# Fitting a nanobody to a PemK/MazF family toxin

This site poses a problem of mixed chemistry: hydrophobic side chains lie among charged ones, beside a loop with exposed backbone groups. A binder must cover the greasy parts without leaving polar groups stranded. The target is a type II toxin-antitoxin system PemK/MazF family toxin from Chloroflexota, and the binder is a 116-residue nanobody.

Target sequence: MPSSTTYEAGDVVLVWFRFSGGKGAKKRPAVILSVDPYHRSRADTIIIALTTKMQNAYFGDYDLLDWQAAGLPSPSRSKGVIQTIERATIERVFGQLSARDMAALRDSVRLILGL

Starting nanobody: QVQLQESGGGLVQAGGSLRLSCAASGNISSLITLGWYRQAPGKEREFVAGILDDLIISADSVKGRFTISRDNAKNTVYLQMNSLKPEDTAVYYCAARKPRGTEYYWGQGTQVTVSS

Here is the predicted structure of the unmutated complex.
């Protein structure tokens, strides 16, 4: 049974990321990449991490243009950190990327994955 | 509709401290994106510090010096500013947004002036 809270591609969420090597877990904003049919077929979602660390860009990074409209408090950049997580671990949806940011983010993911 | 009102600004010498307050007319616990921004004369408004649910984010320029917090019982957001520099001189604005909301609510601003 789907809940009254549904997730869709472009949603901005807050999730826990775990790191090996003794760094522990870090809570970080992220964007949902996966689409509704994926979510209806399983309990997971696929996300890409956001960061406020803007000093050094890496291949496939994308600086959001409309970060404030998306519910983020500061300028933000997508990183090529893509993970599959259980949707139940998402605490809250803060907003959604604009159409232009989502299109550009998808282009960045395509580049990262060689598609 | 939420109304926000900043207070606590003023003139302070470099190295000094100020605490800004942002009083909300609505229940602040329903606001999950909270932020402090500033605008110096002739410059664009820039991010200072924010709260995304329970995650605190600060601009690099103020990290270690400024602390954002909220007190839901008092319906207030705070910005504790320590080790102030002349570069911190600006009008400081409080802003907030509801979950899945499309609109930001902005305060009127409070002037902070740091003299050397």
């Amino acid at each position: 049974m789907p809940s009254s809270t549904t997730y869709e591609a472009g949603d901005v969420v807050l999730v826990w990321f775990r790191f090996s090597g003794g760094k522990g877990a870090k809570k970080r904003p992220a964007v949902i990449l996966s689409v509704d049919p994926y979510h209806r077929s399983r309990a997971d979602t696929i996300i890409i991490a956001l960061t406020t660390k803007m000093q050094n860009a890496y291949f496939g990074d994308y600086d959001l243009l409309d970060w404030q409209a998306a519910g983020l408090p500061s300028p933000s950049r997508s990183k090529g950190v893509i993970q599959t997580i259980e949707r139940a671990t998402i605490e809250r949806v803060f907003g959604q990327l604009s159409a232009r940011d989502m299109a550009a983010l998808r282009d960045s993911v395509r580049l990262i994955l060689g598609l | 509709q939420v109304q926000l009102q900043e207070s606590g600004g003023g003139l302070v010498q470099a190295g000094g401290s100020l605490r800004l307050s942002c009083a909300a007319s609505g229940n602040i616990s329903s606001l999950i994106t909270l932020g402090w921004y500033r605008q110096a004369p002739g410059k664009e408004r820039e991010f200072v510090a924010g709260i995304l649910d329970d995650l605190i984010i600060s601009a690099d320029s103020v990290k270690g010096r400024f602390t954002i917090s909220r007190d839901n019982a008092k319906n207030t957001v705070y910005l504790q500013m320590n080790s102030l520099k002349p570069e911190d001189t600006a009008v400081y604005y409080c802003a907030a947004r509801k979950p899945r909301g499309t609109e930001y609510y902005w305060g009127q601003g409070t002037q902070v002036t740091v003299s050397s």

All structures, and every judgment that a replacement strengthens, weakens or preserves binding, are computed rather than measured. Numbering is sequential along each chain, not by an antibody scheme. Each variant is made from the working design, the best so far, and compared with it.

## CDR3 beside the target's strand

The binder's P99 grazes target R92, V93 and F94. Would a variant with P to A at position 99 outcompete the working design? Plausibly not; the predictions look evenly matched, and proline stays. Alanine still brushes V93 and F94, so little contact seems to be at stake.

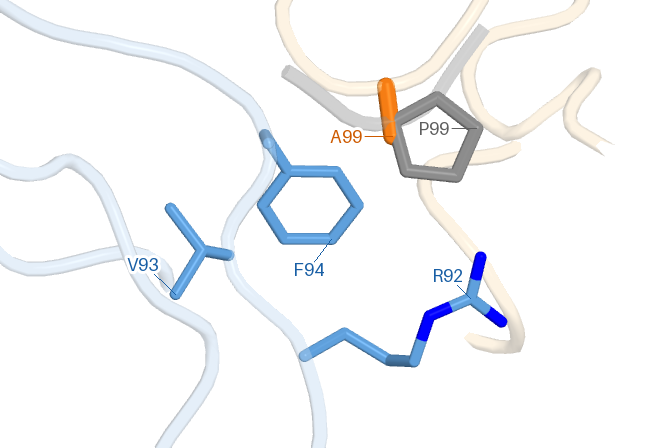
P to A at position 99 near target R92, V93 and F94, with the old side chain gray, the new one orange and target residues blue. The close-ups each come from a single predicted structure, whose polar contacts are dashed; the discussion ignores those that don't recur across predictions.

## CDR2 and the surface around target F94

The binder's L52 rests against target P29 and F94. Does L to F at position 52 gain or lose affinity? It is predicted to lose a great deal. The variant cannot be placed reliably on the target, perhaps because a rigid aromatic ring is too bulky here.

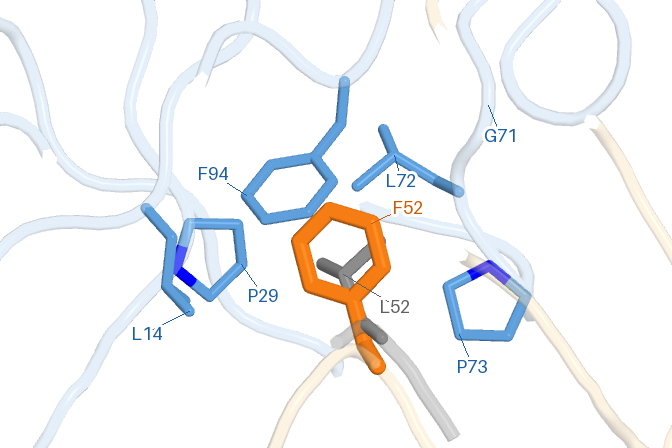
L to F at position 52, with target L14, P29, P73 and F94.

The binder's D54 forms a salt bridge with target K27 but also lies near the like-charged E91. Will the target be bound less tightly after D to L at position 54? Yes, by prediction. The binding geometry becomes uncertain. Leucine removes the repulsion, but probably suits these charged surroundings poorly.

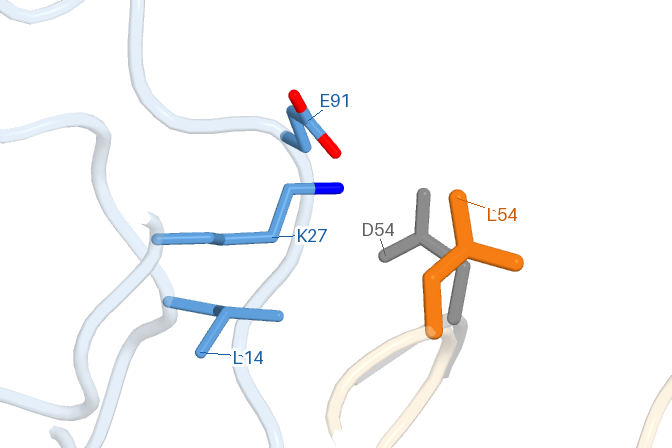
D to L at position 54, with target L14, K27 and E91.

The binder's D53 lies against target F94, also close to E91. Would D to E at position 53 outcompete the working design? No, it is expected to lose. No dependable arrangement emerges; the longer side chain may crowd the site or carry its charge nearer E91.

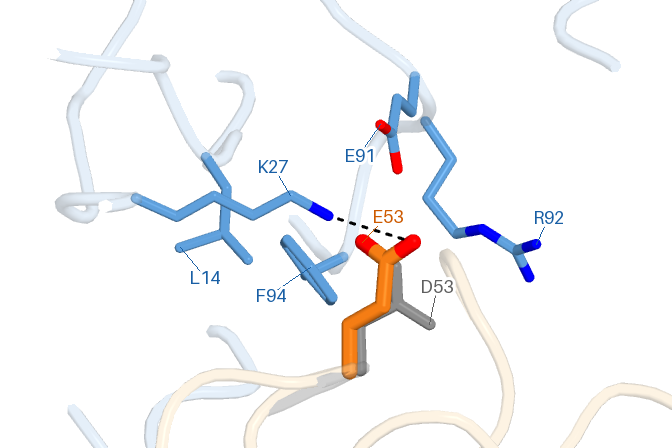
D to E at position 53, with target E91, R92 and F94.

## CDR1 and CDR3 on the same surface

The binder's I32 leans on target R92 and F94. Does I to F at position 32 gain or lose affinity? Predicted affinity falls sharply. With the complex poorly defined, one can only infer that the ring needs more room than is available.

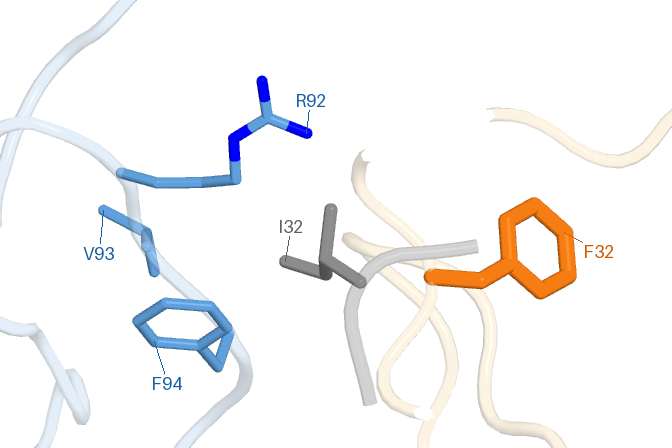
I to F at position 32, overlaid on the earlier design's pose, with target R92, V93 and F94.

The binder's R97 hydrogen-bonds to the backbone of target A69 and F94 and contacts G71. Will the target be bound less tightly after R to T at position 97? Yes, weaker binding is predicted. The variant's placement is uncertain, but threonine is probably too short to reach the backbone groups that arginine spans.

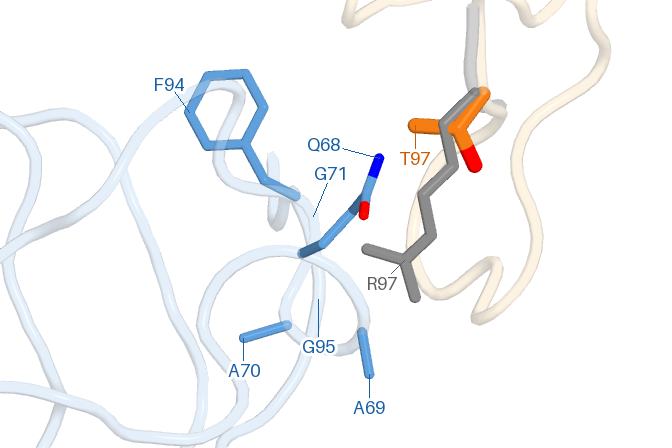
R to T at position 97, with target Q68, A69, G71 and F94.

## The leucines of CDR2

Would L to N at position 52, replacing the leucine that meets target P29 and F94, outcompete the working design? No, it is predicted to lose by a wide margin. Its position on the target is unresolved. Asparagine is near leucine in size, so burying a polar amide against hydrophobic rings is the likely cost.

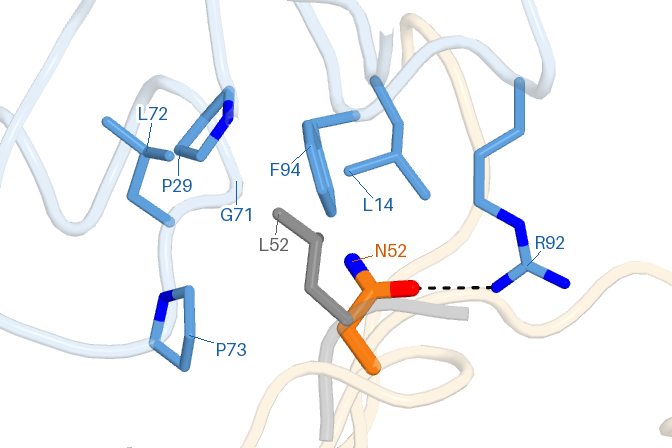
L to N at position 52, with target L14, P29, P73 and F94.

Does L to V at position 52, at that same contact with target P29 and F94, gain or lose affinity? Again a large loss is computed, without a trustworthy structure. Valine is hydrophobic but shorter. Together, the replacements here suggest a need for leucine's particular reach and shape as well as its greasiness.

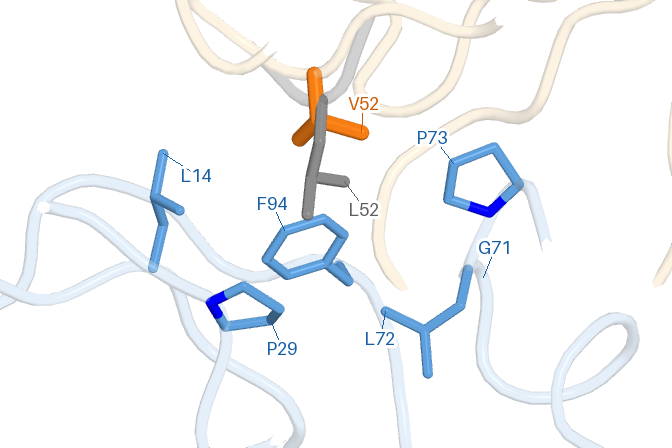
L to V at position 52, with target L14, P29, P73 and F94.

The binder's L55 sits against target L14 and K27. Will the target be bound less tightly after L to I at position 55? Yes, in the prediction. Isoleucine keeps both partners, while the binder's D53 gains contact with L14 and moves clear of E91. These contacts do not explain the loss.

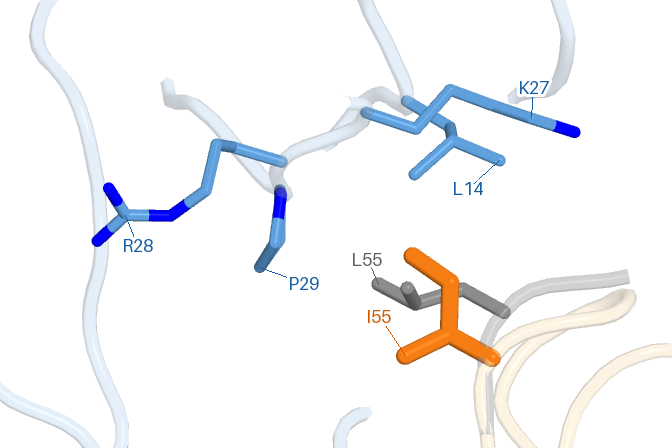
L to I at position 55, with target L14, K27, R28 and P29.

Would L to M at position 55, beside the same target L14 and K27, outcompete the working design? No, it too is expected to lose. No reliable complex emerges. Since both a differently branched chain and an unbranched one fall short, leucine's shape may matter here as well.

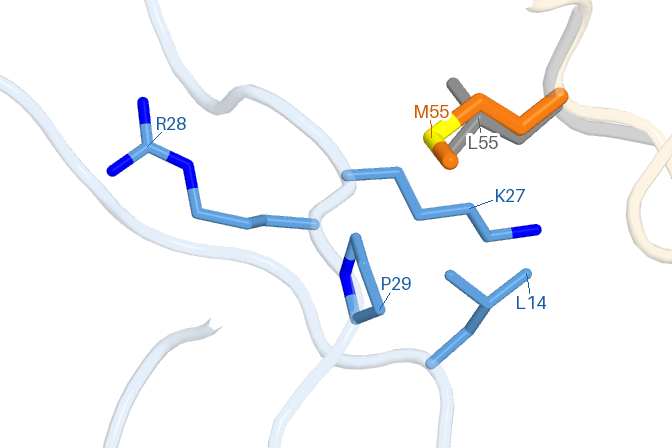
L to M at position 55, with target L14, K27, R28 and P29.

## CDR3 by the target's helix

The binder's Y104 lies against target Q68 and hydrogen-bonds to the backbone of Q68 and L72. Does Y to T at position 104 gain or lose affinity? It gains greatly in predicted affinity and becomes the working design.

Threonine only skims Q68. The binder's R97 gives up G71 and its bond to F94, instead bonding to the Q68 backbone and resting on A69. The binder's D53 now meets target R92. Removing the large ring plausibly lets the interface settle into a better fit, outweighing the tyrosine's hydrogen bonds.

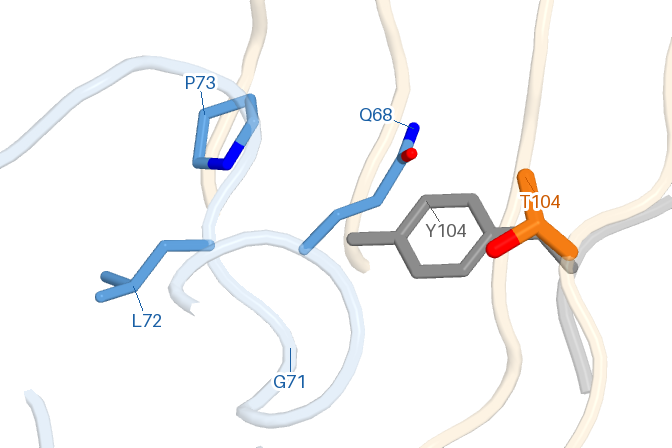
Y to T at position 104, with target Q68, G71, L72 and P73.

## The loops along the target's strands

With T104 in place, the binder's P99 lightly touches target V93 and F94. Will the target be bound less tightly after P to A at position 99? Yes, far less tightly by prediction. Alanine makes the same slight contacts, but the binder's T33 loses its packing against target G71 and L72, while R97 returns to G71. Proline's rigidity may support this new arrangement. A replacement that was neutral in one background need not remain so.

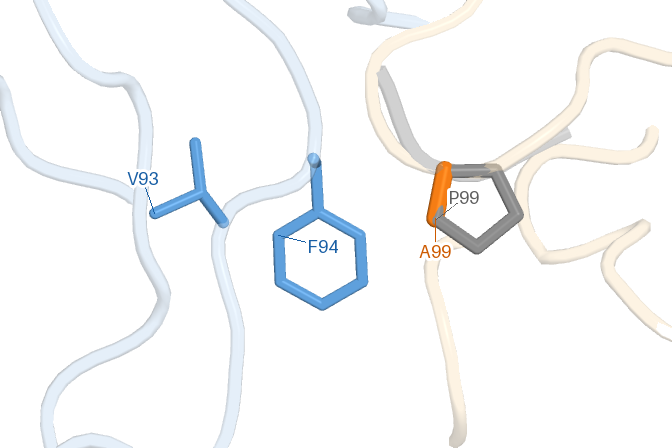
P to A at position 99, with target V93 and F94.

The binder's L55 now rests on target L14 alone. Would L to I at position 55 outcompete this working design? No, it is again predicted to lose. Isoleucine trades L14 for K27, although the binder's L52, D53 and R97 gain contacts and D53 escapes E91. Branching next to the backbone may fit this position poorly in either background.

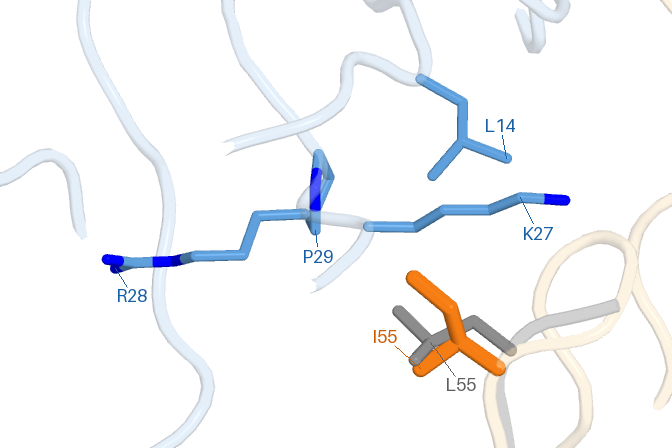
L to I at position 55, with target L14, K27, R28 and P29.

The binder's I32 still meets target R92 and F94. Does I to P at position 32 gain or lose affinity? A large gain is predicted, and this variant becomes the working design. Proline keeps the same partners, so the contacts alone do not account for it. Its compact ring may fit where phenylalanine does not, while steadying CDR1.

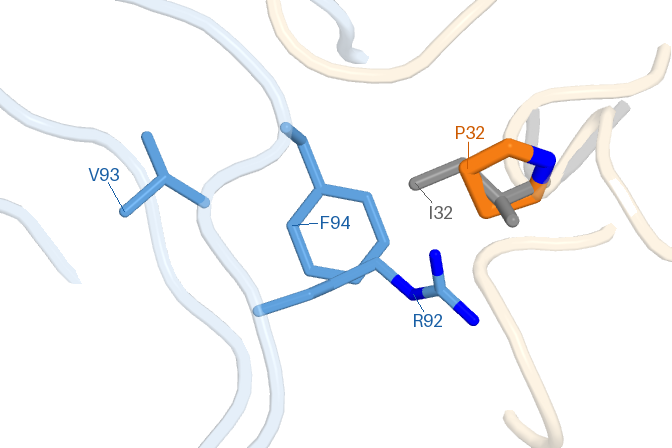
I to P at position 32, with target R92, V93 and F94.

## The margins of the interface

The binder's I51 only grazes target P73. Will the target be bound less tightly after I to D at position 51? Yes, the computed loss is large. Aspartate finds no lasting partner on the target. The binder's D53 and R97 gain contacts, but T33 loses its packing with target G71 and L72, and F47 loses target P75. Isoleucine probably supports the nanobody's own structure, which a charge would disturb.

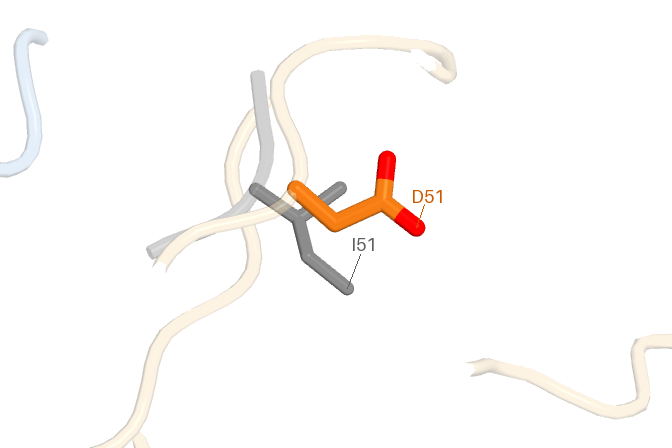
I to D at position 51, with no target residue near enough to be drawn.

The binder's T104 skims target Q68. Would T to N at position 104 outcompete the working design? Plausibly not; predicted binding is about equal, and threonine stays. Asparagine sits more firmly against Q68 and the binder's Y37 reaches target W67, while R97 loses Q68. These changes may cancel, consistent with either small polar residue suiting this position.

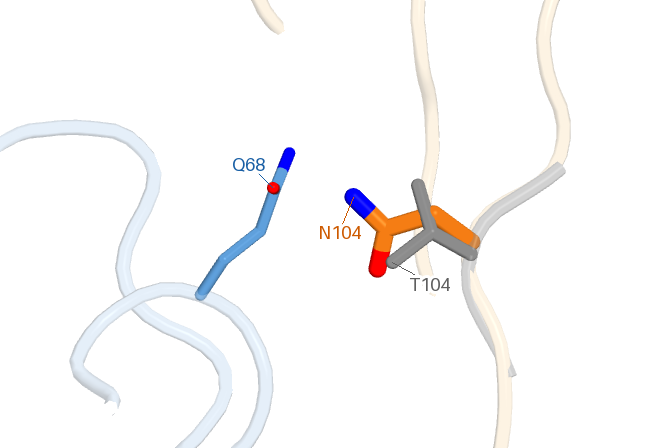
T to N at position 104, with target Q68.

The binder's D54 retains its salt bridge with target K27. Does D to Q at position 54 gain or lose affinity? Neither; predicted affinity is conserved, and aspartate stays. Glutamine merely brushes K27 and E91, so the salt bridge appears dispensable. Polarity may matter more than charge, although leucine was tried in an earlier background.

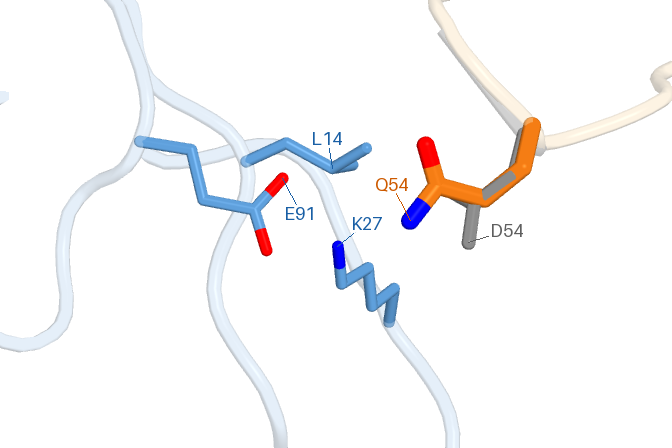
D to Q at position 54, with target L14, K27 and E91.

## What this target wants

The best design overall carries Y to T at position 104 and I to P at position 32. It is predicted to bind far better than the start, with a confidently modelled interface.

Final nanobody: QVQLQESGGGLVQAGGSLRLSCAASGNISSLPTLGWYRQAPGKEREFVAGILDDLIISADSVKGRFTISRDNAKNTVYLQMNSLKPEDTAVYYCAARKPRGTETYWGQGTQVTVSS

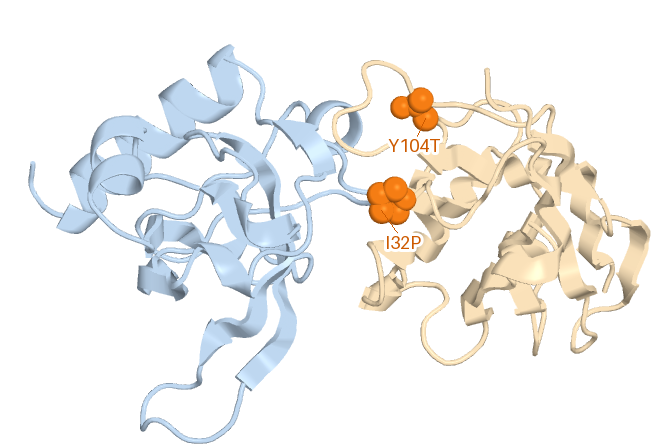
The whole final complex, with the target pale blue, the binder pale orange and side chains that differ from the start as orange spheres.

The predictions favor closely fitted hydrophobic side chains around target F94: proline at binder position 32 and leucine at 52, which finally contacts target P73 and F94. Leucine is also preferred at 55, against target L14.

Among the binder's polar residues, they favor arginine at 97 to reach the target backbone, aspartate at 53, which ends up paired with target R92, and a small polar residue at 104. Position 54 accepts aspartate or glutamine. The binder's T33, Y37 and F47 hold the target loop around P73, I57 meets target T52, and R100 pairs with target D11, though none of these was varied.

The predictions argue against phenylalanine at binder positions 32 or 52, tyrosine at 104, leucine at 54, and even conservative replacements at 52, 53 or 55. They also favor keeping the binder's I51 and, once T104 is present, P99. Both make little contact with the target, yet seem to support the residues that do.